Mutations in a nanobody directed at a Collinsella helix-turn-helix domain protein

The target was a helix-turn-helix domain protein from Collinsella: MQLTAKDPTAQLIDELDEVIANFKKRMAEQPMPCGSRALAFAMQAGLPPRMTYNVSDTAKYLGVDVKTLREEHKAGRLAFIIPVGQERGARIKVDEVDRWLAEN

The starting nanobody, numbered sequentially along its chain, was: QVQLQESGGGLVQAGGSLRLSCAASGTNSNFLYMGWYRQAPGKERELVAGIKFGGKTKYADSVKSRFTISRDNAKNTVYLQMNSLKPEDTAVYYCAASNSFSRSPDYWGQGTQVTVSS

Modelled complex:
């Protein structure tokens, strides 16, 4: 019987994937990963850790509807990032959500 | 599916204290606003105290300085510490919650009776 070694590149990719998976699990289990309550909510909602989320995912991790977020933005209380030349794809920084939650 | 459960009501002598609690269940419970309302017989339901996720509060003038609202966001629970109770505080107290800082509450508890005797 001959043992077949995995391709070294494939082994490295598998190890990196496992490290990333373990990191995501640990971040999701923390109450406030990286000092961000918004990031903690996002990971608890099953989202990958990011510094921004689109409006729909932000509503999902906060447990609110999109209308609430758009009303707050229209009133000037919650800033969106809207890429130049795009009308879709607005995103909300986790830092901005943290500020918004704390100031209310 | 969302449920708000009040507790801590009862009968107390004037000048006494009570602490109401309201725990939310049935969701991940990211309520942006939670509050206490009360309704005495023959009167309309009125705001007693409200608290936003970040800790900003508001109070009815009739209870200011005597009542203190607080919340524990980790437990999704709101509390009302009621001191120096008066017979006019007798009412059913309702917990309420909203997923908006500015809109009317979306969820209501069943209420808990508070009776203040002379």
């Amino acid at each position: 019987m001959q043992l077949t070694a995995k391709d070294p590149t494939a082994q490295l990719i598998d190890e990196l994937d496992e490290v990333i998976a373990n990191f995501k699990k640990r971040m999701a289990e923390q109450p406030m990963p990286c000092g961000s309550r918004a990031l903690a909510f996002a990971m608890q909602a099953g989202l990958p850790p990011r510094m921004t989320y689109n409006v729909s995912d932000t509503a999902k991790y906060l447990g609110v509807d999109v209308k609430t977020l758009r009303e707050e933005h229209k009133a000037g209380r919650l800033a969106f990032i809207i890429p130049v030349g795009q009308e879709r794809g607005a995103r909300i920084k986790v830092d901005e959500v943290d500020r918004w939650l704390a100031e209310n | 599916q969302v449920q708000l459960q009040e507790s801590g009501g009862g009968l107390v002598q004037a000048g006494g204290s009570l602490r109401l609690s309201c725990a939310a269940s049935g969701t991940n419970s990211n309520f942006l606003y939670m509050g206490w309302y009360r309704q005495a017989p023959g009167k309309e339901r009125e705001l007693v105290a409200g608290i936003k996720f970040g800790g900003k509060t508001k109070y009815a003038d009739s209870v200011k300085s005597r009542f203190t609202i607080s919340r524990d966001n980790a437990k999704n629970t709101v509390y009302l510490q009621m001191n120096s109770l008066k017979p006019e505080d007798t009412a059913v107290y309702y917990c309420a919650a909203s997923n908006s800082f500015s809109r009317s509450p979306d969820y209501w508890g069943q209420g808990t009776q508070v009776t203040v005797s002379s």

All structures and effects described here were computed, and none was confirmed by experiment.

The first step put threonine in place of Ser100 and histidine in place of Ser102 in the nanobody's CDR3. Ser100 had grazed target Thr68, and Ser102 target Glu72 and Arg77. The pair was predicted to boost binding and became the template for further mutation. His102 packed against target Arg77, and the nanobody shifted, bringing its Ser29 onto target Val64 and its Asn30 into hydrogen bonds with target Gly63. The gain may have come from this repositioning.

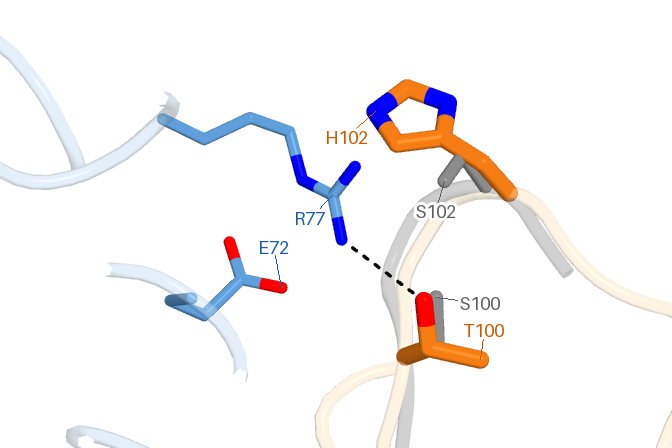
Thr100 and His102 near target Glu72 and Arg77, with the old binder overlaid on the new pose (old side chains gray, new ones orange, target residues blue). The close-ups each come from a single predicted structure, whose polar contacts are dashed; only those that persist from model to model count as bonds in the text.

Step two placed glutamine, serine and glutamate at Ser29, Asn30 and Leu32 of CDR1. Ser29 had hydrogen-bonded to target Asp65, Asn30 to target Gly63, and Leu32 had rested on target Thr68, Glu72 and Trp100. The variant was predicted to bind far more weakly and had no reliable pose. A carboxylate beside the target's Glu72 and Trp100 plausibly exchanged nonpolar packing for repulsion.

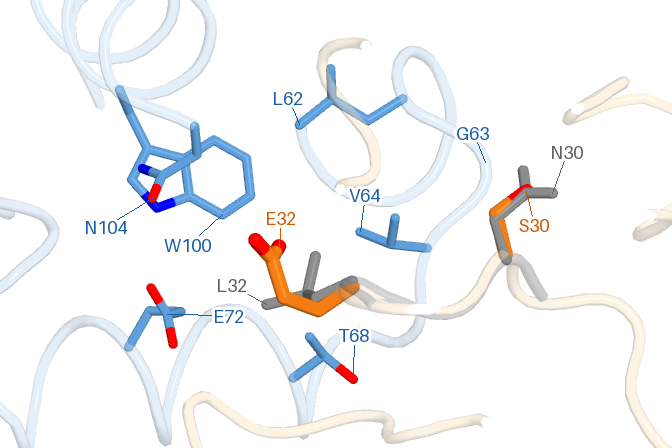
Binder Glu32 and Ser30, overlaid on the template's pose, near target Gly63, Thr68, Glu72 and Trp100.

Step three introduced glutamate in place of Asn99, which lightly touched target Thr68, and lysine in place of Phe101, which lay against target Glu72, Trp100 and Asn104. This was predicted to destabilize the complex severely, leaving its geometry uncertain. Losing the aromatic ring and adding negative charge near an acidic surface were both possible causes.

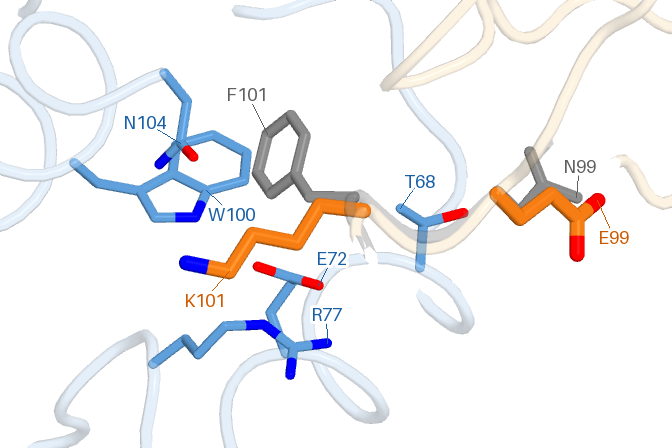
Binder Glu99 and Lys101, overlaid on the template's pose, near target Thr68, Glu72 and Trp100.

In step four, CDR2 received glutamate in place of Lys52, isoleucine in place of Phe53 and tyrosine in place of Gly55. Lys52 and Gly55 had contacted target Asn104, while Phe53 had covered target Leu62, Val64 and Leu101. The mutations were predicted to diminish binding. Glu52 hydrogen-bonded to target Asn104, but Ile53 only skimmed the hydrophobic patch, and positions 54 and 55 lost their backbone bonds to that asparagine. These losses probably outweighed the new bond.

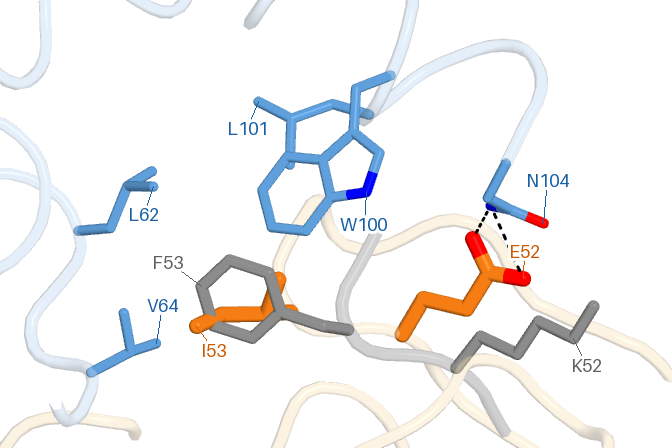
Binder Glu52 and Ile53 with target Leu62, Val64, Leu101 and Asn104.

Step five combined serine in place of Gly54, whose backbone bonded to target Asn104, with leucine in place of Phe101, the ring on target Trp100. It was predicted to be strongly deleterious, and no dependable pose emerged. Serine may have constrained the CDR2 turn, and leucine offered less flat surface for packing.

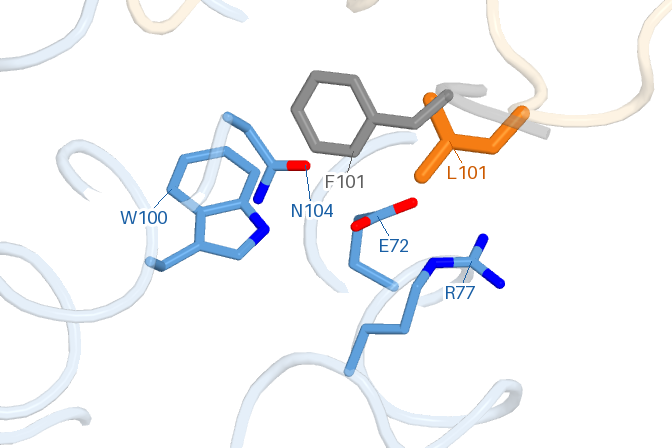
Binder Leu101, overlaid on the template's pose, near target Glu72, Trp100 and Asn104.

Step six again put leucine in place of Phe101, now with isoleucine in place of Leu32 and phenylalanine in place of Gly54. The original residues had all contacted target Trp100 or Asn104. Predicted binding fell sharply, and the nanobody could not be placed reliably. Bulk in the turn and altered shapes beside the tryptophan could each have contributed.

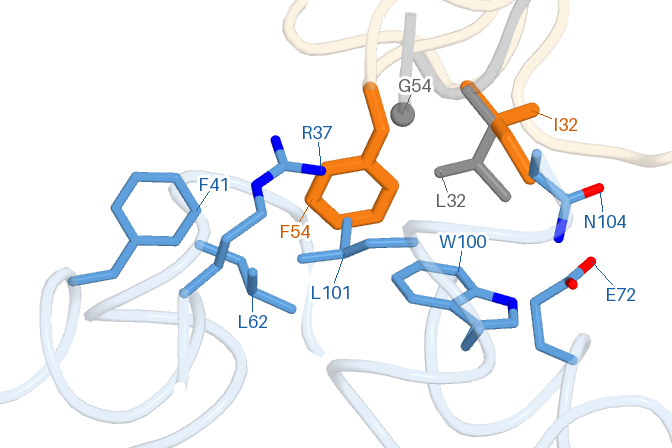
Binder Ile32 and Phe54, overlaid on the template's pose, near target Arg37, Trp100, Leu101 and Asn104.

Step seven used leucine in place of both Phe53 and Phe101, the rings on the target's hydrophobic patch and Trp100, and lysine in place of Arg103, which had no persistent contact. The variant was predicted to bind more weakly. Binder Leu53 packed on target Trp100, but binder Leu101 left it and only brushed target Glu72 and Asn104, suggesting that leucine filled this site poorly.

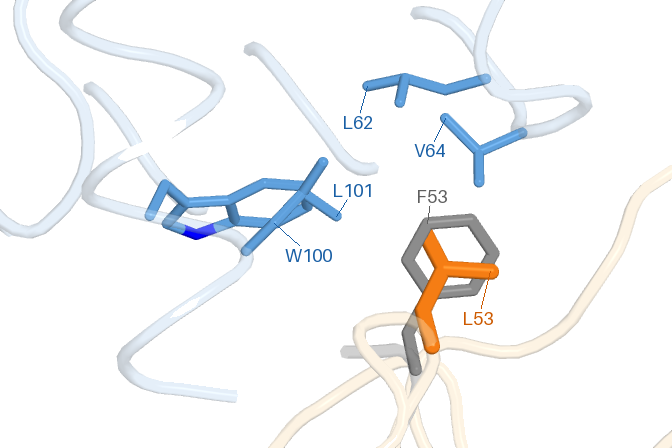
Binder Leu53 with target Leu62, Val64, Trp100 and Leu101.

Step eight introduced arginine in place of Asn28, aspartate in place of Lys58 and proline in place of Asn99. The asparagines had grazed target Gly63 and Thr68, respectively, and Lys58 had no lasting partner. The set was predicted to be deleterious. Contacts at these positions were unchanged, but binder Gly54 and Gly55 lost their bonds to target Asn104, pointing to an indirect effect.

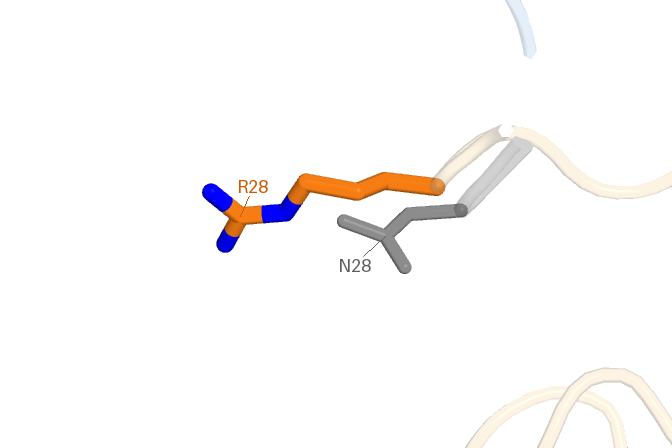
Arginine in place of binder Asn28, with no target residue near enough to draw.

Step nine tested only threonine in place of Asn28, at the fringe of target Gly63. It was predicted to stabilize the complex and entered the template. Threonine made the same marginal contact, so the contacts did not explain the gain.

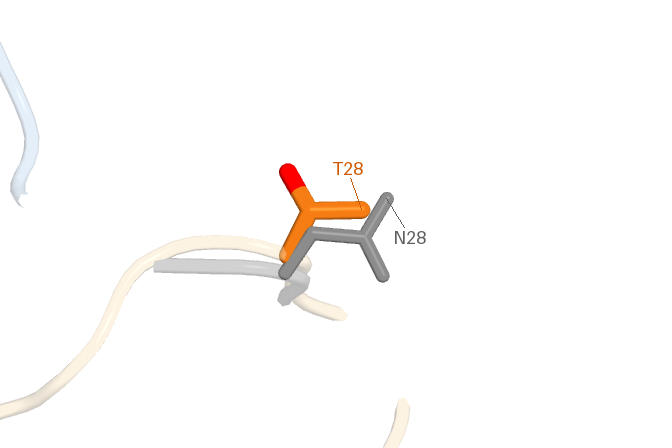
Threonine in place of binder Asn28, with no target residue near enough to draw.

Step ten put isoleucine in place of Asn30, which hydrogen-bonded to the backbone of target Gly63. This was predicted to diminish binding greatly. Ile30 settled on target Phe41, Leu62 and Leu101, and the pose moved, separating binder Ser29 from target Val64 and Asp65 and binder Leu32 from target Thr68. In this template, the new packing apparently came at the expense of neighboring contacts.

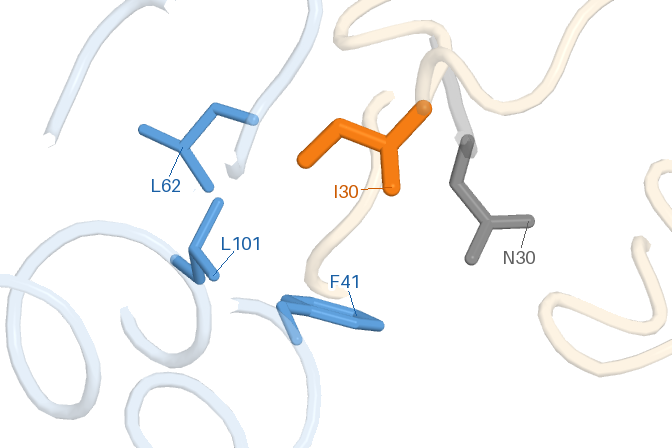
Binder Ile30 with target Phe41, Leu62 and Leu101, the old binder overlaid on the new pose.

Step eleven placed lysine, tyrosine and serine at the binder's Asn99, Phe101 and His102. These had, respectively, grazed target Thr68, packed on target Glu72, Trp100 and Asn104, and leaned on target Arg77. The variant was predicted to bind more tightly and became the template. Lys99 formed a salt bridge with target Asp65 and a backbone hydrogen bond to target Thr68, Tyr101 preserved the ring's packing, and Ser102 made no steady contact. Charge pairing was a likely contributor, although it was not tested alone.

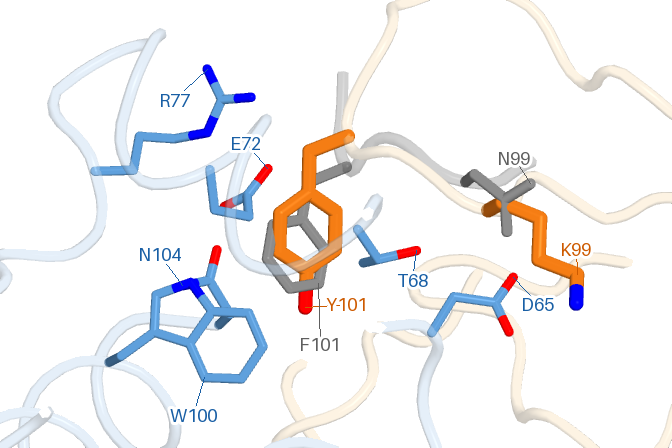
Binder Lys99 and Tyr101 with target Asp65, Thr68, Glu72, Trp100 and Asn104.

Step twelve put serine in place of both Gly54, then bonded through its backbone to target Arg37 and Asn104, and Thr100, which skimmed target Glu71. The pair was predicted to destabilize the complex markedly. Ser54 still bonded to both partners, but binder Gly55 lost its bond to target Asn104, and binder Phe53 and Lys56 lost some packing. The turn thus appeared to accommodate a side chain poorly.

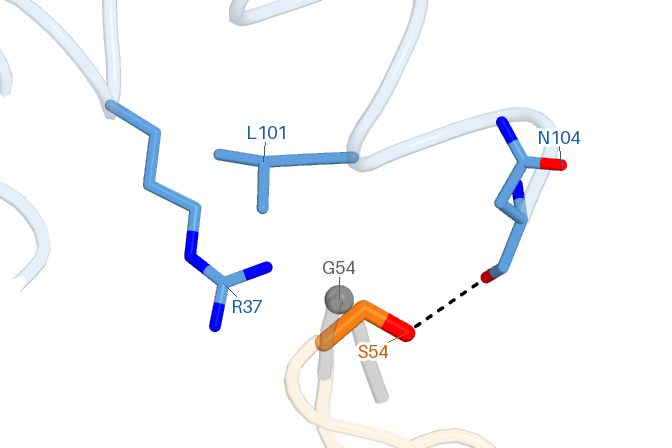
Binder Ser54 with target Arg37, Leu101 and Asn104.

Step thirteen introduced lysine in place of Ser29, leucine in place of Phe53 and aspartate in place of Gly55. Ser29 had bonded to target Asp65, Phe53 had spanned target Leu62, Val64, Trp100 and Leu101, and Gly55 had bonded to target Asn104. The combination was predicted to be highly deleterious. Asp55 gained a salt bridge with target Arg37, but the Asp65 bond disappeared, Leu53 packed only on target Leu101, and binder Lys56 lost its backbone bond to target Asn104. The salt bridge seemingly could not compensate.

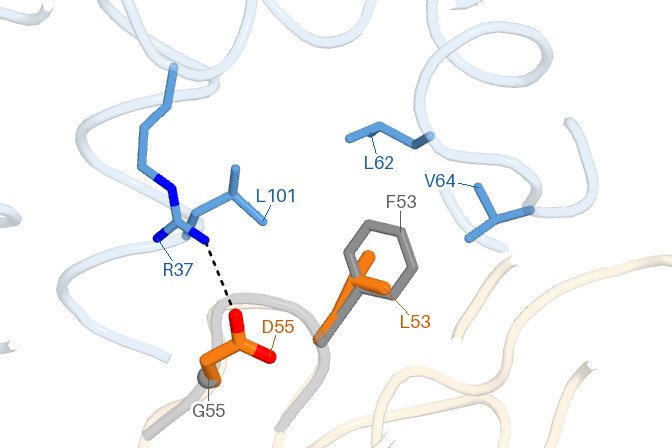
Binder Leu53 and Asp55 with target Arg37, Leu62, Val64 and Leu101, the old binder overlaid on the new pose.

Step fourteen combined isoleucine in place of Asn30, leucine in place of Phe53 and aspartate in place of Ser104. Asn30 had bonded to target Gly63, Phe53 had covered the hydrophobic patch, and Ser104 had no stable contact. Together they were predicted to boost binding and were carried forward. Ile30 now kept the backbone bond to target Gly63 and packed on target Val64, Leu53 rested on target Trp100 and Leu101, and Asp104 remained unpaired. The contrast with step ten suggested that isoleucine depended on its surroundings, perhaps the smaller residue at 53 or the added Lys99.

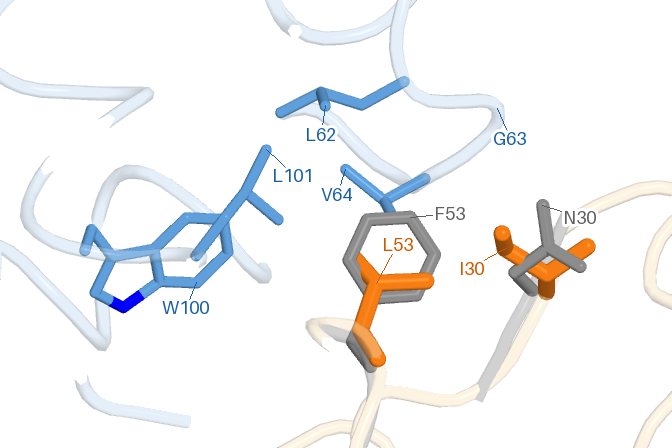
Binder Ile30 and Leu53 with target Gly63, Val64, Trp100 and Leu101.

Step fifteen put asparagine in place of Ile30, aspartate in place of Lys58 and phenylalanine in place of Tyr101. Ile30 had packed on target Gly63 and Val64, Lys58 had no regular partner, and Tyr101 had contacted target Glu72, Trp100 and Asn104. The variant was predicted to bind much more weakly. Packing on Val64 and Glu72 was lost at the mutated sites, as were backbone bonds from binder Lys56 and Lys99. As in step eight, Asp58 accompanied a loosened CDR2, possibly through repulsion by the acidic target.

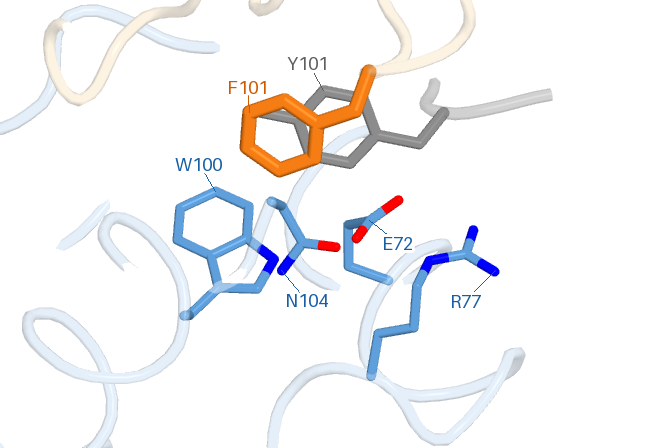
Binder Phe101 with target Glu72, Arg77, Trp100 and Asn104.

Step sixteen introduced serine in place of Leu32, which packed on target Thr68, Glu72 and Trp100, and histidine in place of Lys99, the partner of target Asp65. The mutations were predicted to destabilize the complex greatly and gave no trustworthy pose. A small polar residue and a mostly uncharged one probably sacrificed both the packing and the salt bridge.

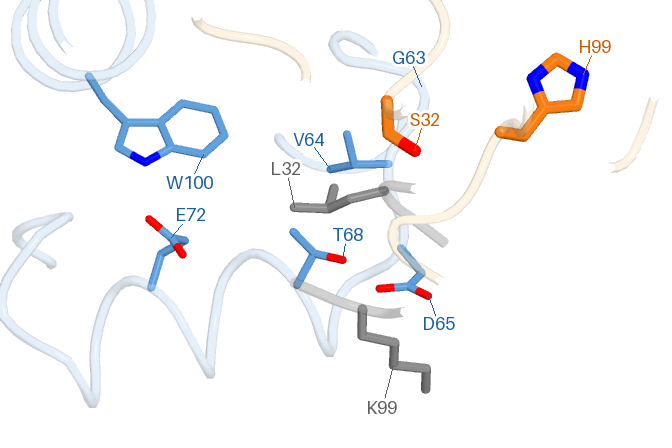
Binder Ser32 and His99, overlaid on the template's pose, near target Asp65, Thr68, Glu72 and Trp100.

The best design was the template from step fourteen, which was predicted to bind far more tightly than the start and had a confidently modelled interface. It carried Thr28, Ile30, Leu53, Lys99, Thr100, Tyr101 and Asp104: QVQLQESGGGLVQAGGSLRLSCAASGTTSIFLYMGWYRQAPGKERELVAGIKLGGKTKYADSVKSRFTISRDNAKNTVYLQMNSLKPEDTAVYYCAASKTYSRDPDYWGQGTQVTVSS

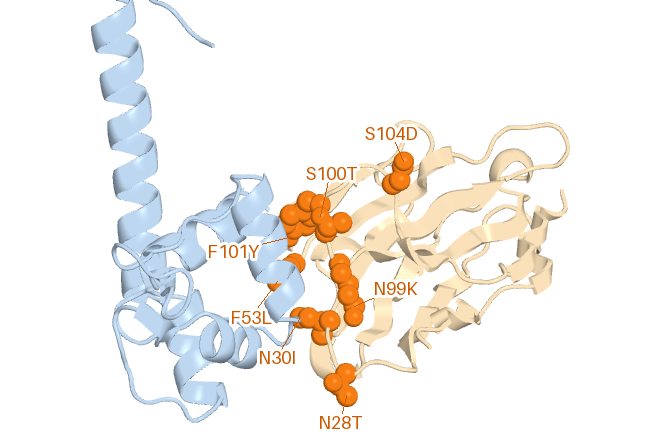
The final complex, with the target pale blue, the binder pale orange and side chains differing from the start as orange spheres.

Overall, the predictions favored nonpolar packing around target Trp100 and Leu101, supplied by binder Leu32, a hydrophobic residue at 53 and an aromatic ring at 101. Target Asp65 was best served by binder Lys99 and Ser29, and target Gly63 by the backbone of residue 30, where isoleucine fitted only alongside other mutations. Binder Gly54 and Gly55, flanked by Lys52 and Lys56, suited the target's Arg37, Glu103 and Asn104. The predictions disfavored side chains at 54 or 55, replacement of Leu32, nonaromatic residues at 101 and acidic residues at 32, 58 or 99, although each was tested only in combination.